The target is Prophage pi2 protein 40.

Target sequence: MEKTILISGKEVRLKNTGSFALRYKEQFGKNPISEIMGMIEVFKDMDIDSISPELDLGDLKKIDFDVFYNVTWTMAKTADKSIVSPLDWLDEFDEFPIIDILPEVMDMLIQSFTSTIQSKKNMNHPAMKR

Starting binder sequence: SEEEMIEIFGALFKVLIELLRIVIILIKIAQRGGESTEEDERERREAVRRLRKYLIILKELVKEFEESQ

Predicted starting complex, target first:
Amino acid sequence: MEKTILISGKEVRLKNTGSFALRYKEQFGKNPISEIMGMIEVFKDMDIDSISPELDLGDLKKIDFDVFYNVTWTMAKTADKSIVSPLDWLDEFDEFPIIDILPEVMDMLIQSFTSTIQSKKNMNHPAMKR
Amino acid sequence: SEEEMIEIFGALFKVLIELLRIVIILIKIAQRGGESTEEDERERREAVRRLRKYLIILKELVKEFEESQ
Repeated sequence: MEKTILISGKEVRLKNTGSFALRYKEQFGKNPISEIMGMIEVFKDMDIDSISPELDLGDLKKIDFDVFYNVTWTMAKTADKSIVSPLDWLDEFDEFPIIDILPEVMDMLIQSFTSTIQSKKNMNHPAMKR
Repeated sequence: SEEEMIEIFGALFKVLIELLRIVIILIKIAQRGGESTEEDERERREAVRRLRKYLIILKELVKEFEESQ
């Protein structure tokens, strides 16, 4: 799956293939699925009432947001092998608006799961109902 | 089921987006020496409201998933 997005006025190609987890682990030494699943565990136990506008940065330090920069770099590197190391790459942008980038990157991951499920549904049921 | 996992991931990503919004707002305030603007406070309140909503949804989806095991 491929798409091109704009980051600080530059076109960035993103590609997600079956190699995603291995390329991520090769560069960052971590399993990206385990990191994401660990976040679910943090939020599953989080007290809703403890979330307030006065929430300070110390309370958020338990959440490692680096995974989202790393996912973006991994998809960019997969699309374009000339992409340099993660920090050197991030320095090429005047701004790296992760808030705007994250939905695009996560949509690529979710769409891969959706396509698999939709194909499975079509084989088992929905076409036959119509 | 796969559908339940897709819903859980969708809710998780919405929670994460709102958390990132809050973090960015807090960093901006810190960079200005702790002075927040009315717009900063409004944006933070709205992000917190959405965060609470999506977190409730996420917890319900995870509970339903665990009960279906």

All structures and binding outcomes here are computed predictions, and none has been measured.

Trial 1 applies R52Y+E66K to the starting binder, and predicted affinity decreases. Binder R52 had rested against target I48 and I51 and hydrogen-bonded to the I51 backbone, while binder E66 formed a salt bridge with target K44. The variant cannot be placed reliably, and either polar loss could be responsible. The start remains the reference, meaning the best design so far, on which each trial is built and against which it is judged.

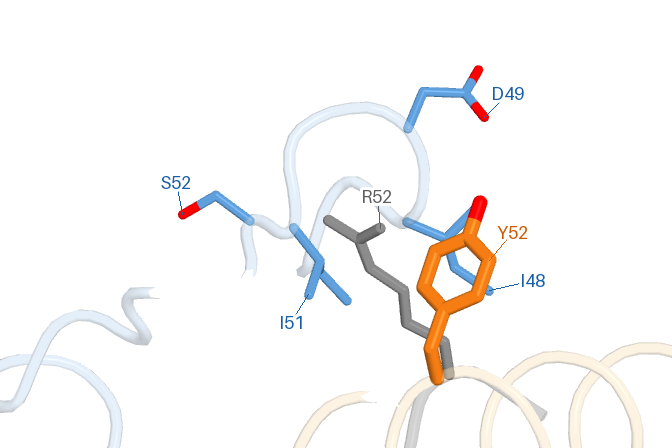
R52Y beside target I48, D49, I51 and S52, with the old side chain gray, the new one orange and target residues blue. Each close-up shows one of several predicted models, with close polar atoms joined by dashes; the discussion ignores those that don't recur across predictions.

Trial 2, R44M+R52L, has a negative predicted effect and is dropped. The binder's arginines had donated hydrogen bonds to the target backbone at P53 and I51. Methionine and leucine side chains cannot do this, a plausible cause, although the variant's placement is uncertain.

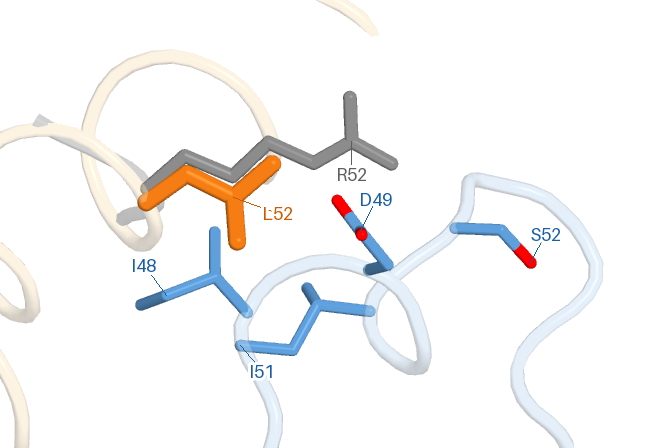
R52L, overlaid on the reference pose, near target I48, D49, I51 and S52.

In trial 3, I8Y+K59Y is expected to hurt, so the reference stands. Binder I8 had touched target I40, and binder K59 lay along target K44 and I48, hydrogen-bonding to the M46 backbone. Either tyrosine may be too bulky, but there is no dependable model of the new contacts.

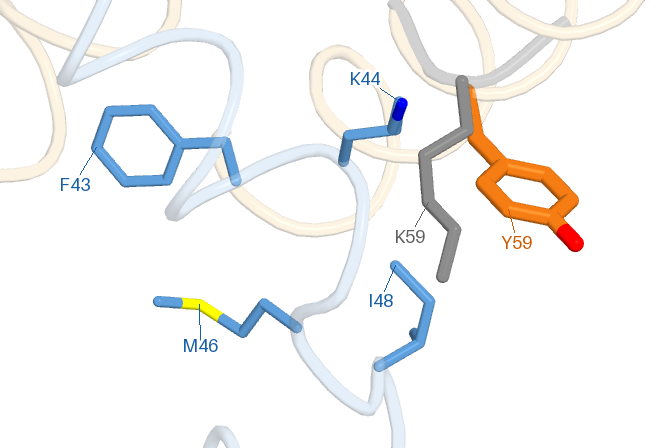
K59Y, overlaid on the reference pose, near target F43, K44, M46 and I48.

Trial 4 makes F13T+I17Y, and predicted affinity increases. Binder T13 keeps the contact with target M106 but gives up I110, while binder Y17 keeps target P103 and trades L102 for I99. Nearby, binder F9 leaves target I40 for M106 and I110, and binder L16 gains target L102. A smaller residue at 13 may let the first helix settle differently, though neither edit can be credited alone. Both carry forward.

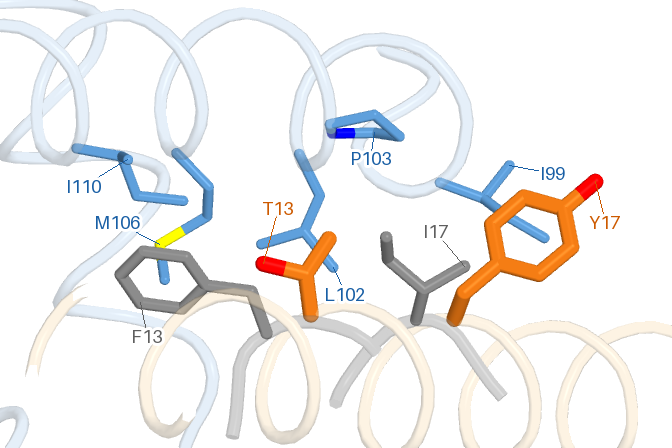
F13T+I17Y among target I99, L102, P103, M106 and I110.

Trial 5, E2G+I25V, is superior by the score and becomes the reference. Binder E2 had leaned on target I117, which glycine only grazes, and binder position 25 has no consistent target contact before or after. Binder I6 picks up target T114, but these small shifts do not clearly explain the gain.

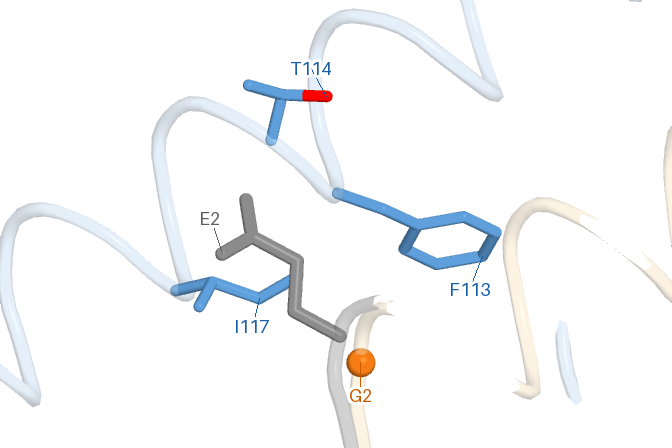
E2G near target F113, T114 and I117.

For L16S in trial 6, the predicted effect is positive, and the edit is kept. The leucine had touched target M39, F43, F65, F68 and L102, whereas serine meets only F68. Farther along the helix, binder I22 gains target L60 and binder I27 gains target L57, while binder L19 and V62 lose target L60 and I40, respectively. Removing a hydrophobic side chain from such surroundings is usually costly, so the leucine may have been crowding the interface.

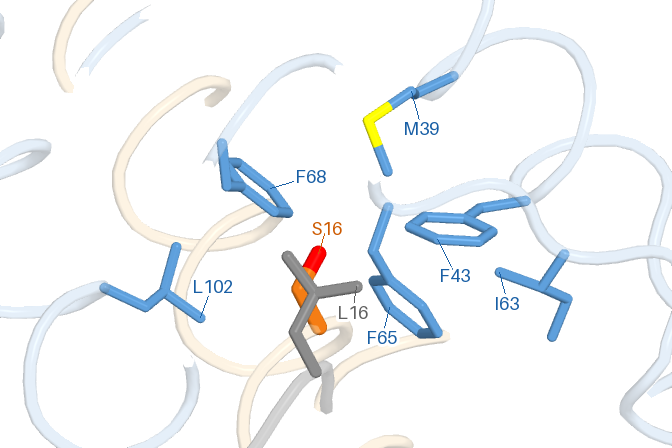
L16S among target M39, F43, I63, F65, F68 and L102.

Trial 7 tests R52F, and predicted affinity decreases sharply. Binder R52 had both packed against target I48 and I51 and hydrogen-bonded to their backbones, and the variant has no trustworthy placement. Tyrosine, leucine and now phenylalanine in isolation have all fared worse here, suggesting that arginine's long polar reach matters. R52 stays.

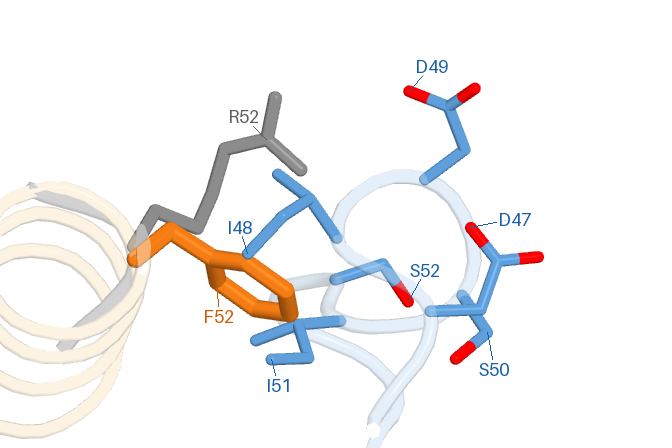
R52F, overlaid on the reference pose, beside target residues D47 through S52.

Trial 8, F9H+L55M, is far inferior by the score and is discarded. Binder F9 had nestled among target I33, I36, L109, I110 and F113, and binder L55 against target F43, M46 and I48. Polar histidine probably suits that oily pocket poorly, but the new arrangement is uncertain and the methionine may share the blame.

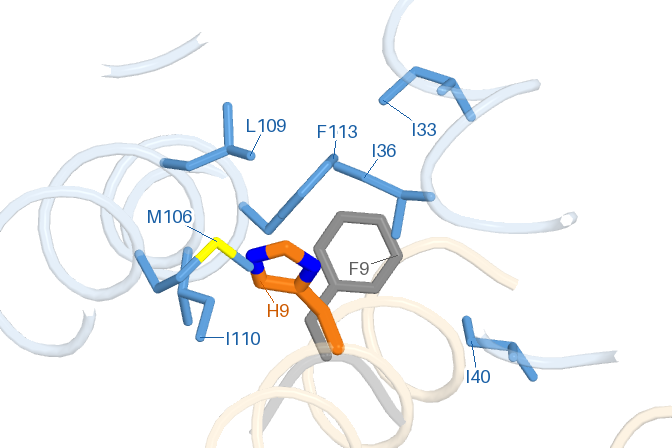
F9H, overlaid on the reference pose, among target I33, I36, L109, I110 and F113.

In trial 9, V23L+L58I is expected to hurt greatly and is not kept. Binder position 23 still touches target L60, and position 58 keeps target F43 while adding I40. Binder I22 gains target L55, but binder I27 loses target L57 and binder V48 loses target I51 and S52. The altered shapes may disturb the fit around these target loops, though the contacts hardly account for so large a drop.

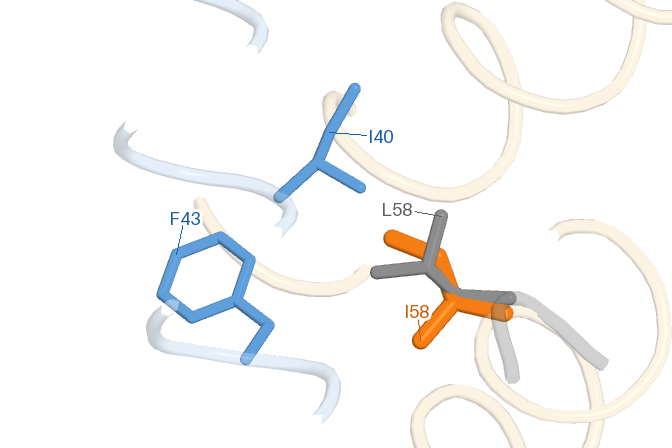
L58I beside target I40 and F43.

With I22V in trial 10, predicted affinity decreases, and isoleucine stays. The shorter valine no longer holds contact with target L60, and binder V23 and I27 lose target L60 and L57 too. A single methyl group seems to support the packing of this whole stretch.

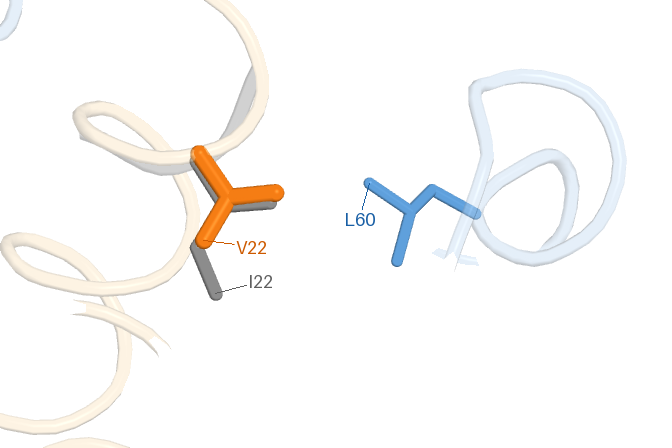
I22V beside target L60.

Trial 11 introduces L12F, which is expected to help and joins the reference. Leucine had reached target I40 and F43. Phenylalanine keeps both and adds I36, M39, F68 and M106, while binder M5 gains target M37. The ring appears to fill a hydrophobic cavity, lined partly by residues that binder L16 once touched. Whether it depends on the earlier L16S is untested.

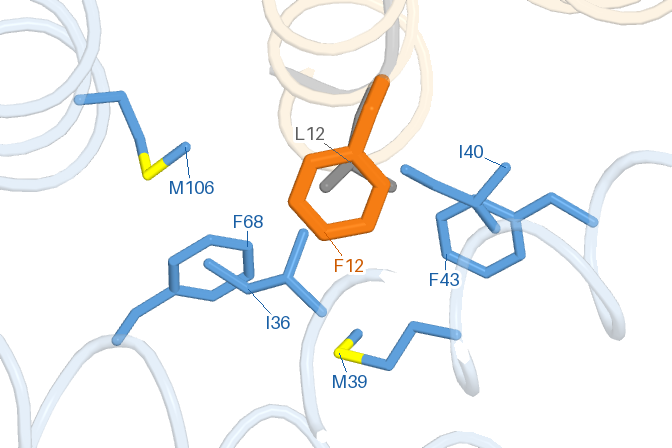
L12F among target I36, M39, I40, F43, F68 and M106.

Trial 12, F9L, leaves predicted affinity essentially unchanged, so the reference keeps F9. Leucine retains target I110 and F113 but gives up I33, I36, M37 and I40. With binder F12 in place, a smaller hydrophobic residue at 9 seems sufficient. Fewer contacts need not mean a worse prediction.

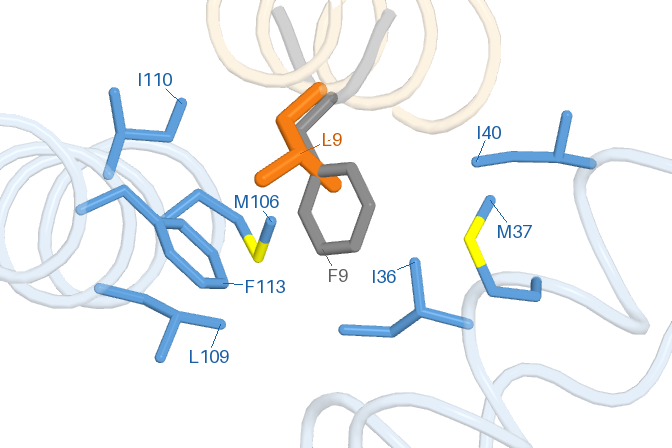
F9L among target I36, M37, I40, I110 and F113.

The predicted effect of V48L+L51W, in trial 13, is strongly negative, and the pair is set aside. Binder V48 had sat against target I51, S52 and P53, whereas leucine finds no lasting partner. At binder position 51, tryptophan meets target I48 instead of I51. Binder R44 also loses its hydrogen bond to target P53, and binder M5 and L20 lose target M37 and I98. The added bulk probably pries the second helix away from the target loop.

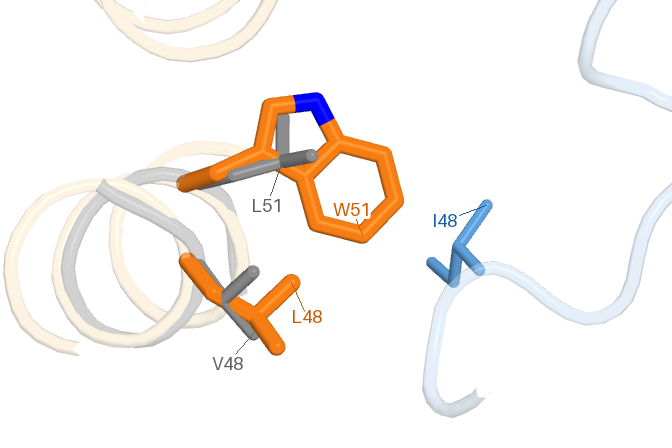
V48L+L51W near target I48, with the old binder overlaid on the new pose.

Trial 14 makes I8V+F12Y, and predicted affinity decreases steeply, leaving the reference as it is. Binder I8 had touched target I40, and binder F12 occupied the adjoining hydrophobic cavity. No reliable complex emerges for the variant. Burying tyrosine's hydroxyl could be costly, but that effect cannot be separated from the shortening at 8.

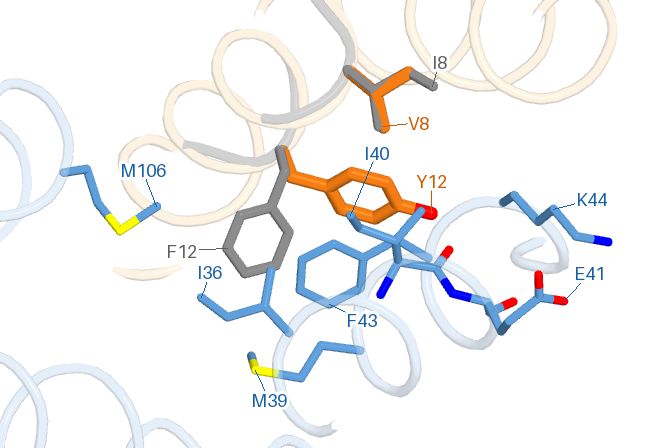
I8V+F12Y, overlaid on the reference pose, near target I36, M39, I40, F43 and M106.

Trial 15, L19T+L58H, is much inferior by the score and is dropped. Both binder leucines had contacted target F43, with L19 also reaching target I63 and F65. The new contacts cannot be assigned with confidence, but more polar side chains are likely a poor match for this nonpolar surface.

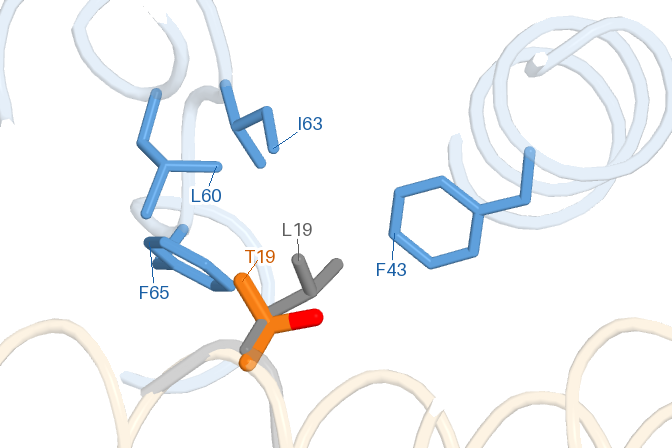
L19T, overlaid on the reference pose, near target F43, L60, I63 and F65.

In trial 16, V15E+Y17N is expected to hurt badly, and neither edit is kept. Binder position 15 still meets target F43, now with a charged side chain. Binder N17 keeps target I99, hydrogen-bonds to its backbone and trades P103 for L102, while binder R44 loses its packing against target P53. The cost of stripping water from glutamate, or of losing the tyrosine ring, may outweigh the new bond.

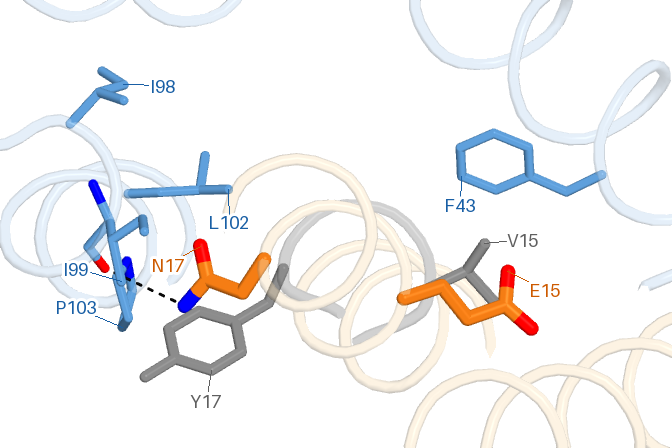
V15E+Y17N near target F43, I98, I99, L102 and P103.

For I24P in trial 17, the predicted effect is negative, so isoleucine remains. Proline loses the contact with target I99, and distant packing shifts as well: binder M5, F9 and L55 lose contacts while L26 and L58 gain them. Lacking a backbone NH, proline may also distort the first helix.

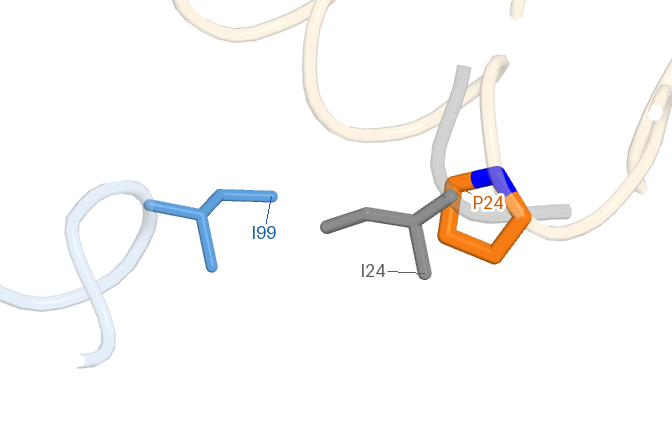
I24P beside target I99.

Trial 18, V23A, is about level by the score, and the reference keeps valine. Binder V23 had rested on target L60, whereas alanine only brushes L57 and L60, suggesting that this contact contributes little.

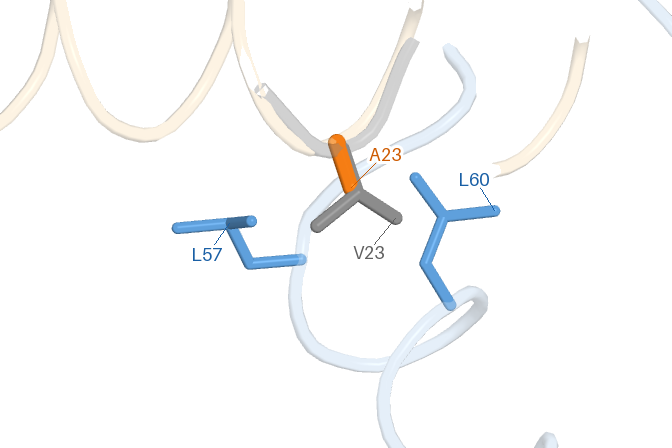
V23A near target L57 and L60.

The best design overall is the one from trial 11, carrying E2G+L12F+F13T+L16S+I17Y+I25V. It is far superior to the start by the score, and its interface is predicted with confidence.

Final binder sequence: SGEEMIEIFGAFTKVSYELLRIVIVLIKIAQRGGESTEEDERERREAVRRLRKYLIILKELVKEFEESQ

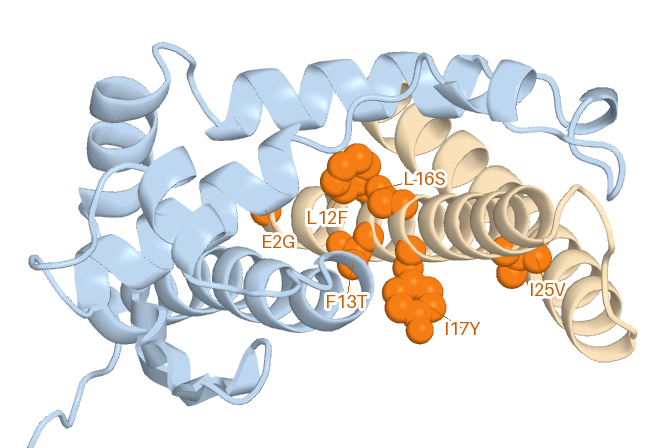
The whole final complex, with the target pale blue, the binder pale orange and side chains that differ from the start as orange spheres.

The predictions favor a binder whose first helix presents a closely fitted hydrophobic face. They favor phenylalanine at binder position 12, reaching target I36, M39, F43 and M106, and accept phenylalanine or leucine at 9, against target I110 and F113. Bigger is not always preferred: serine is favored over leucine at 16, and threonine at 13 together with tyrosine at 17. Isoleucine suits binder positions 22 and 24, facing target L60 and I99, while 23 tolerates alanine. Binder V15, L19, L55 and L58 around target F43 appear best left as they are, although that evidence comes from paired edits.

On the second helix, the predictions favor arginine at 52 for its reach to the target backbone. Less directly, they support keeping binder R44 and K59 as hydrogen-bond donors and binder V48 and L51 at their present size. They argue against aromatic or aliphatic replacements for those donors, added bulk against the target loop from I51 to P53, proline at binder position 24, and probably polar or charged groups at 9, 12, 15, 19 and 58.